The target was an OmpA family protein from Gammaproteobacteria, possibly a single domain of it: LKTEGQGQLSAIAGKLLSPPNIGKIIIAGHADQLGDPQSNMQVSKQRAQTIKTYLVGKGVPAELVDAVGEGSEKPLVKCDMQQPRAQLIQCLEPNRRVEIEVRALN

The starting nanobody, numbered sequentially along its chain, was: EVQLVESGGGLVQPGGSLRLSCTASGMIKNVLSMGWYRQAPGNQRELAATISGGGILKYADSVKGRFTISRDKNTVYLQMNSLKPEDTAVYYCHLLILDSPSIRMSYWGQGTQVTVSS

All structures and outcomes here were computer predictions, and no binding was measured.

The first design made two swaps in the binder's CDR3 loop, L98R and S102D. Leu98 had no steady contact, while Ser102 formed a backbone hydrogen bond with the target's Val98. The result was a large predicted loss. The complex could not be modelled reliably, so there were no contacts to show which new charge was responsible.

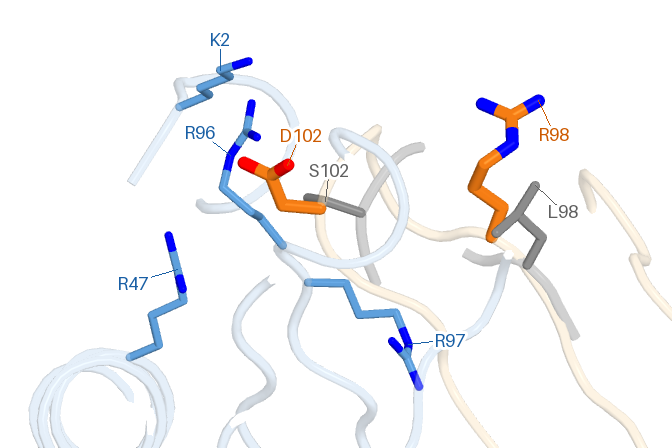
S102D and L98R are shown with target Lys2, Arg47, Arg96 and Arg97, with old side chains gray, new ones orange and target residues blue. Dashes in these pictures mark polar contacts in a single prediction; a bond that most other predictions lack is treated as absent in the text.

The next design combined L98R, S102T and S106H. Binder Ser106 had hydrogen-bonded through its backbone to target Ile100 and Val102, and leaned on Glu101. This brought a predicted gain and became the parent, the design on which further swaps were made. His106 kept the backbone bonds and added packing and a hydrogen bond with target Glu99, a plausible source of the gain. Thr102 kept its backbone bond and Arg98 made no steady contact. Since Arg98 was tolerated here, Asp102 became the likelier cause of the earlier loss.

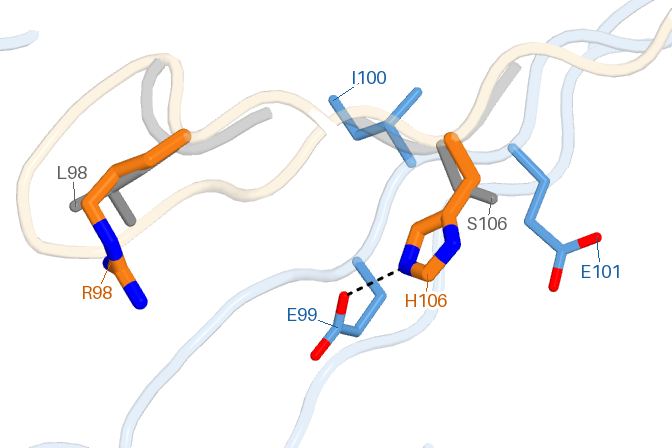
S106H and L98R are shown with target Glu99, Ile100 and Glu101.

Then came R104W and Y107I. In the parent, Arg104 lay against target Leu76 and formed a salt bridge with target Glu99, despite the like charge of Arg97 nearby. Tyr107 rested on target Val102. The predicted loss was large. Both replacements still packed, but tryptophan could not supply the salt bridge. The binder also shifted, pulling its Asp99 and Ile103 off the target's helix, which may have compounded the damage.

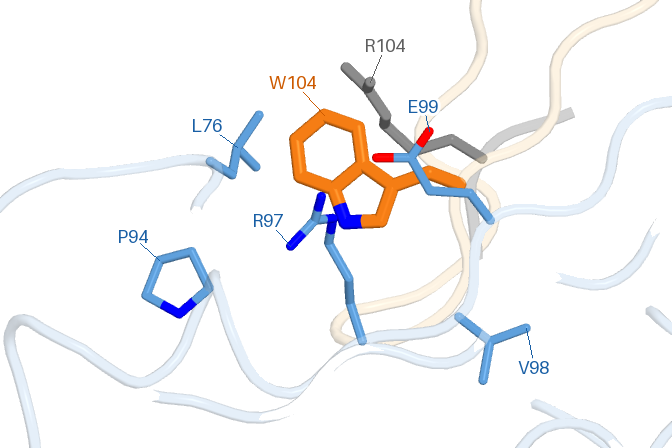
R104W is shown with target Leu76, Arg97, Val98 and Glu99.

D99Y, T102S and M105Q were tried together. Binder Asp99 had touched target Ile12 and paired with Lys15, Thr102 had bonded to target Val98, and Met105 had covered target Ile12 and Ile100. A large predicted loss followed. Ser102 kept the backbone bond, but Tyr99 offered Lys15 only a hydrogen bond, and Gln105 left Ile12 to lie against target Ile100 and Val102. Losing a charge pair and putting an amide on a greasy surface could both have hurt.

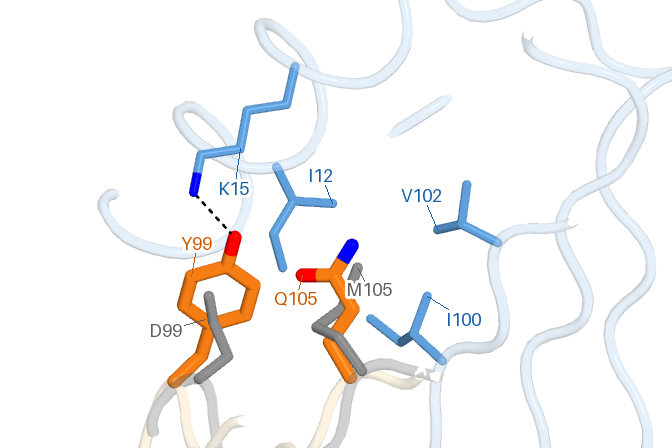
M105Q and D99Y are shown with target Ile12, Lys15, Ile100 and Val102.

Another design paired S100A with R104K. Binder Ser100 only grazed target Gln8, whereas Arg104 engaged target Leu76 and Glu99. This too was a large predicted loss. Ala100 touched target Glu4, but Lys104, although still positive, made neither the salt bridge nor the Leu76 contact, and the binder again slipped from Ile12 and Lys15. Arginine's reach and broad, flat tip seemed to matter beyond its charge.

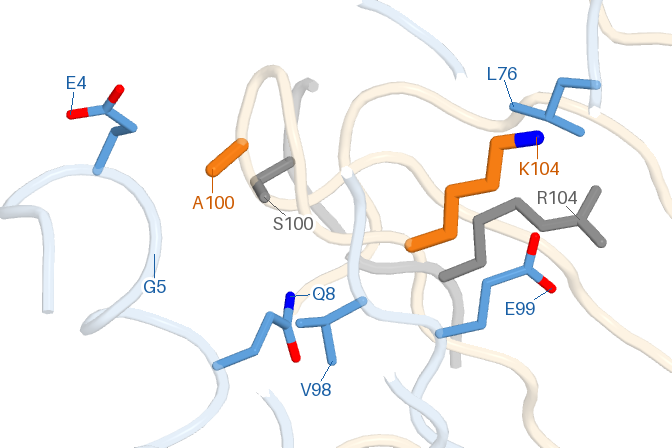
R104K and S100A are shown with target Glu4, Gln8, Leu76 and Glu99.

I28V and D99E came next. Ile28, in CDR1, had no lasting contact, and Asp99 was the binder's partner for target Ile12 and Lys15. The pair gave a predicted gain, and both swaps were carried forward. Val28 stayed off the interface, and Glu99 made the same contacts as aspartate. The longer acid may have reached the lysine more comfortably, but the contacts did not explain the gain.

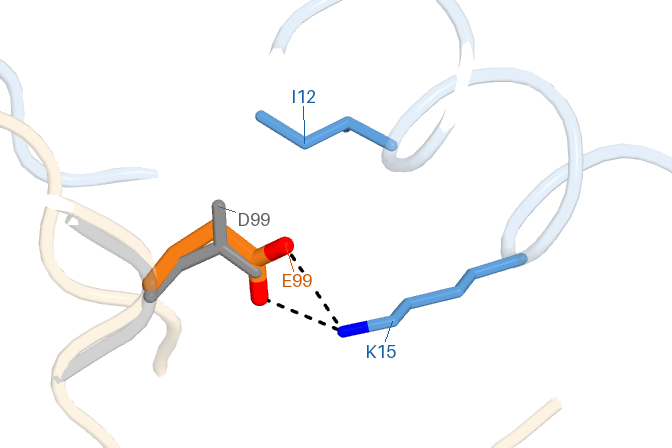
D99E is shown with target Ile12 and Lys15.

R104S and M105Q changed two neighbors at once: the arginine that engaged target Leu76 and Glu99, and the methionine on target Ile12 and Ile100. The outcome was a large predicted loss, with no dependable model of the complex. Removing a salt bridge and hydrophobic cover together probably left too little to anchor the loop.

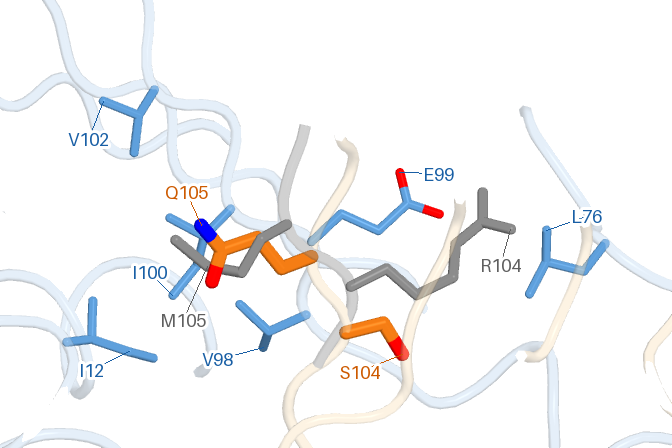
R104S and M105Q are shown with target Ile12, Leu76, Glu99 and Ile100.

T102A and Y107G trimmed the binder residues that met target Val98 and Val102, respectively. They produced a large predicted loss. Ala102 kept its backbone bond, but Gly107 hardly reached the valine, and the binder's framework Trp108 let go of target Arg103 and Ala104. Glycine's flexibility may have loosened this stretch of strand pairing, though the missing threonine side chain could also have counted.

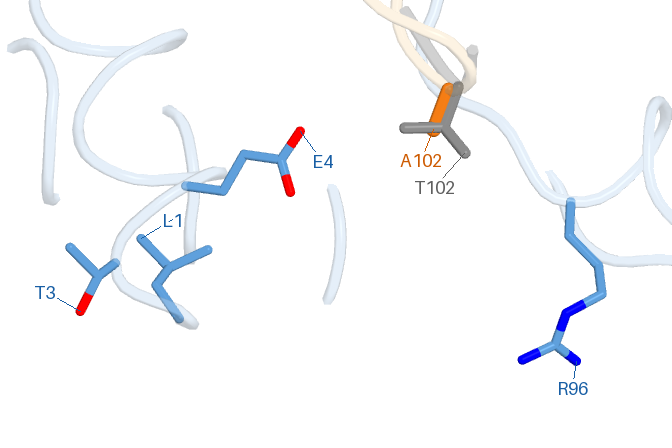
T102A is shown with target Leu1, Thr3, Glu4 and Arg96.

The following design carried E99K and S100G. In the parent, binder Glu99 held target Ile12 and Lys15, and Ser100 lay against Gln8. Here the predicted loss was large. Both new residues merely brushed Gln8, and the salt bridge was gone. A lysine facing the target's Lys15 would be expected to turn attraction into repulsion.

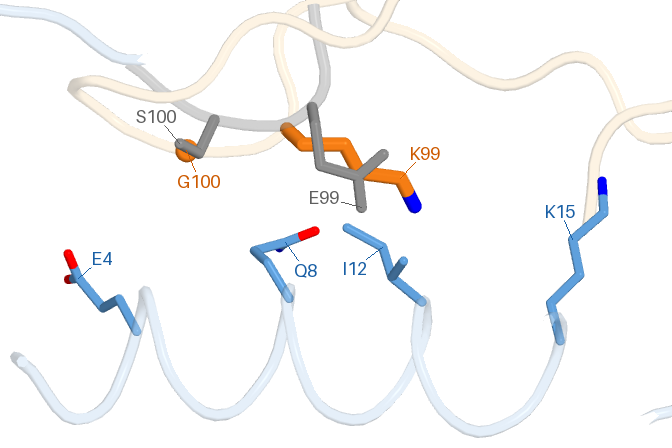
E99K and S100G are shown with target Glu4, Gln8, Ile12 and Lys15.

T102S and H106S restored two starting serines. Thr102 had bonded to target Val98, and His106 had lain across target Glu99, Ile100 and Glu101. Reverting them gave a predicted loss. The backbone bonds survived, but Ser106 lacked the hydrogen bond and packing with target Glu99. This supported the idea that histidine had helped, without separating its effect from the threonine's.

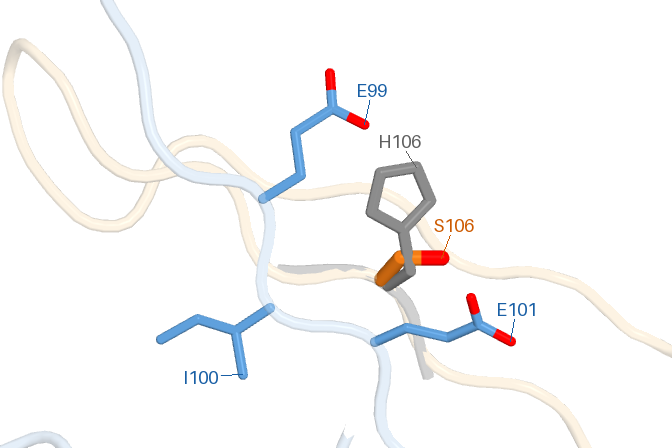
H106S is shown with target Glu99, Ile100 and Glu101.

G53S in CDR2, with L96S and I97M in CDR3, altered three binder residues that had no regular contact with the target. The design showed a predicted loss. Only Met97 reached the target, faintly, at Lys15, so the contacts offered no explanation. Replacing a glycine or a hydrophobic leucine may have disturbed the binder's own loops.

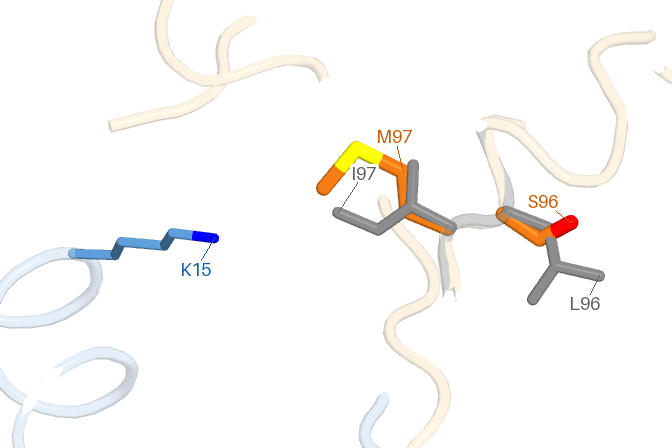
I97M and L96S are shown with target Lys15.

Next were T102F and Y107H, at the binder's backbone bond to target Val98 and its packing on target Val102. A predicted loss resulted. Both contacts persisted, and the bulky Phe102 gained nothing new. Binder Trp108 lost its backbone bond to target Ala104, but that small change left the cause unclear.

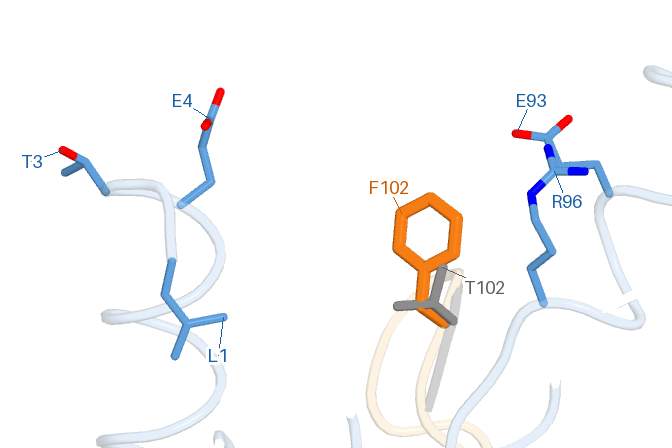
T102F is shown with target Thr3, Glu4, Glu93 and Arg96.

I97M then returned alongside Y107V. Ile97 had been clear of the target, and Tyr107 had sat on target Val102. This design delivered a predicted gain and became the parent. Met97 only skimmed target Lys15, and Val107 scarcely met Val102. The notable changes lay elsewhere: binder Glu1 formed a backbone hydrogen bond with target Gly14, and binder Val2 and Met27 bonded to Lys15. Trp108's bond to Ala104 was lost here too, so that bond appeared dispensable. The swaps may together have let the binder's N terminus and CDR1 settle against the helix.

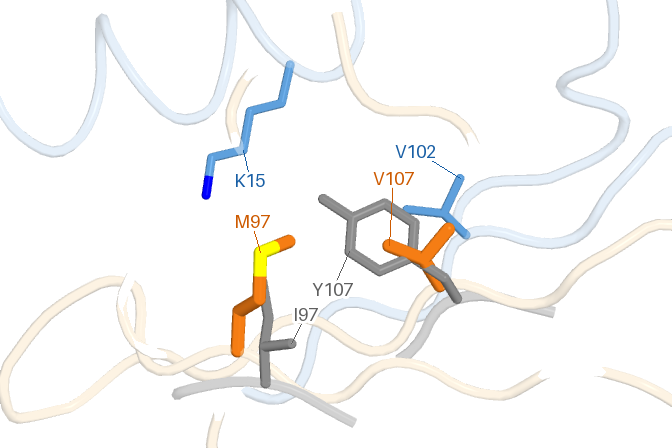
Y107V and I97M are shown with target Lys15 and Val102.

M27W and R104H followed. Binder Met27 now lay on target Ala11, Gly14 and Lys15, while Arg104 still held target Leu76 and Glu99. The pair registered a predicted loss. Trp27 kept the bond to Lys15 but stopped packing on Gly14. His104 hydrogen-bonded to target Glu99, without the salt bridge or the Leu76 contact, so it was probably only a partial substitute for arginine.

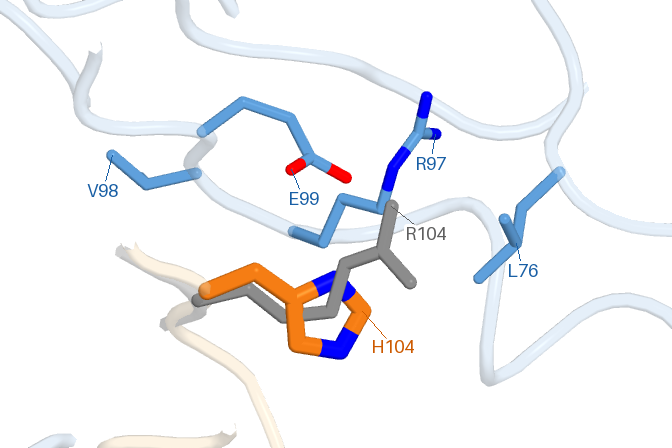
R104H is shown with target Leu76, Arg97, Val98 and Glu99.

Another design joined M97I to M105Q. Met97 had lightly touched target Lys15, and Met105 in this parent packed against target Lys15, Leu16 and Val102. The predicted loss was a large one. Ile97 had no steady contact, Gln105 barely reached the target's strand, and the helix bonds from binder Glu1, Val2 and Met27 vanished. Glutamine likely suited this hydrophobic site poorly, although it was never tried alone.

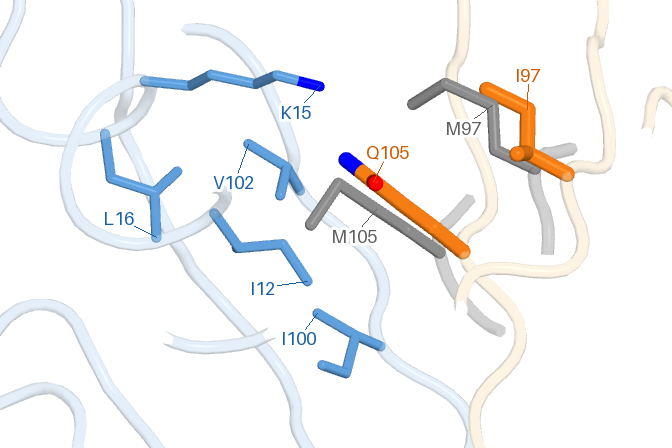
M105Q and M97I are shown with target Lys15, Leu16, Ile100 and Val102.

E99L, I103F and M105A were combined next. Binder Glu99 had paired with target Lys15, Ile103 had nestled among target Glu4, Ile12, Ile51 and Ile100, and Met105 had spanned helix and strand. Together they gave a large predicted loss. Phe103 packed widely, including on target Leu9 and Ala13, but Leu99 formed no salt bridge and Ala105 retained only Leu16. The helix bonds from the N terminus and CDR1 disappeared again. The phenylalanine's packing apparently could not compensate.

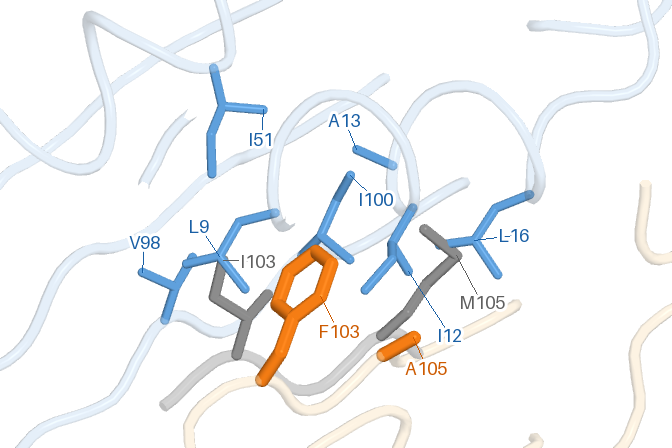
I103F and M105A are shown with target Leu9, Ile12, Leu16 and Ile100.

M27D, E99A and I103V changed the binder's two residues flanking target Lys15 and the isoleucine tucked between helix and strand. This came out as a predicted loss. Ala99 kept only Ile12, and Val103 no longer reached target Glu4 or Ile51. Asp27, however, formed its own salt bridge with Lys15. That may explain why the loss was milder than in other designs lacking an acid at binder position 99.

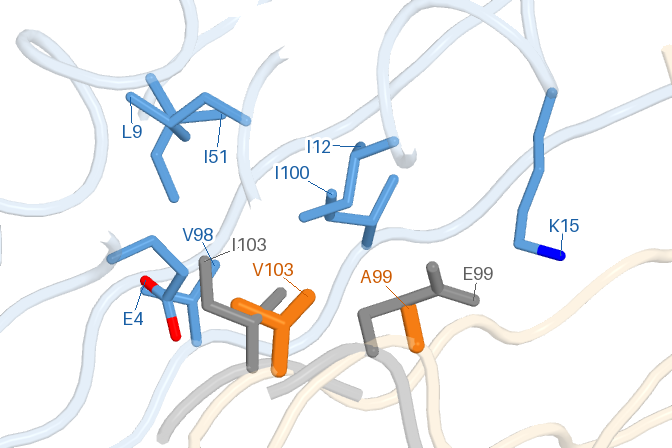
I103V and E99A are shown with target Glu4, Ile12, Lys15 and Ile51.

E99Q and H106K changed the binder's salt bridge to target Lys15 and the histidine lying on target Glu99 and Glu101. The prediction was a large loss. Gln99 offered the lysine only a hydrogen bond. Lys106 gained a salt bridge with target Glu99 but lost the ring's packing, and binder Ser100 and Thr102 lost hydrogen bonds to target Glu4. The new charge pair seemingly did not make up for what was given away.

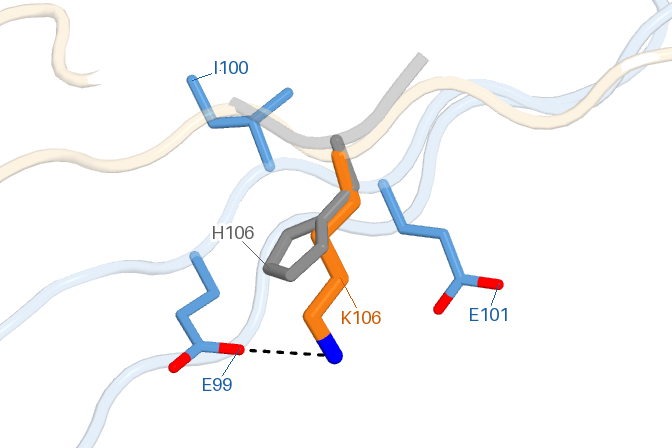
H106K is shown with target Glu99, Ile100 and Glu101.

The best design overall was therefore the one made by I97M and Y107V, which also inherited I28V, L98R, D99E, S102T and S106H. It had a confidently modelled interface and a large predicted gain over the start.

Its sequence was: EVQLVESGGGLVQPGGSLRLSCTASGMVKNVLSMGWYRQAPGNQRELAATISGGGILKYADSVKGRFTISRDKNTVYLQMNSLKPEDTAVYYCHLLMRESPTIRMHVWGQGTQVTVSS

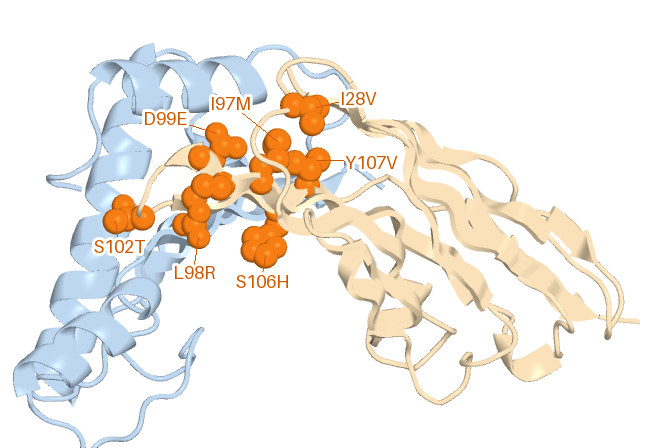
The whole final complex is shown with the target pale blue, the binder pale orange and the side chains that differ from the start as orange spheres.

The predictions favored a binder that paired its backbone, at positions 102, 104, 106 and 108, with the target's strand from Val98 to Val102. On one face of that pairing, Arg104 and His106 engaged target Glu99, and Trp108 met target Glu101 and Arg103. On the other, hydrophobic Ile103 and Met105 filled the surface between strand and helix. The helix's Lys15 favored an acid, best supplied by binder Glu99, with further bonds from the N terminus and Met27. Small hydroxyl side chains, binder Ser100 and Thr102, suited target Glu4, and valine served at binder position 107.

Because swaps always came in groups, the cautions rested on patterns. On the binder, the predictions argued against replacing Arg104, even with lysine, against a neutral or positive residue at 99, and against glutamine or alanine at 105. With less evidence, they also disfavored aspartate at 102 and glycine at 107.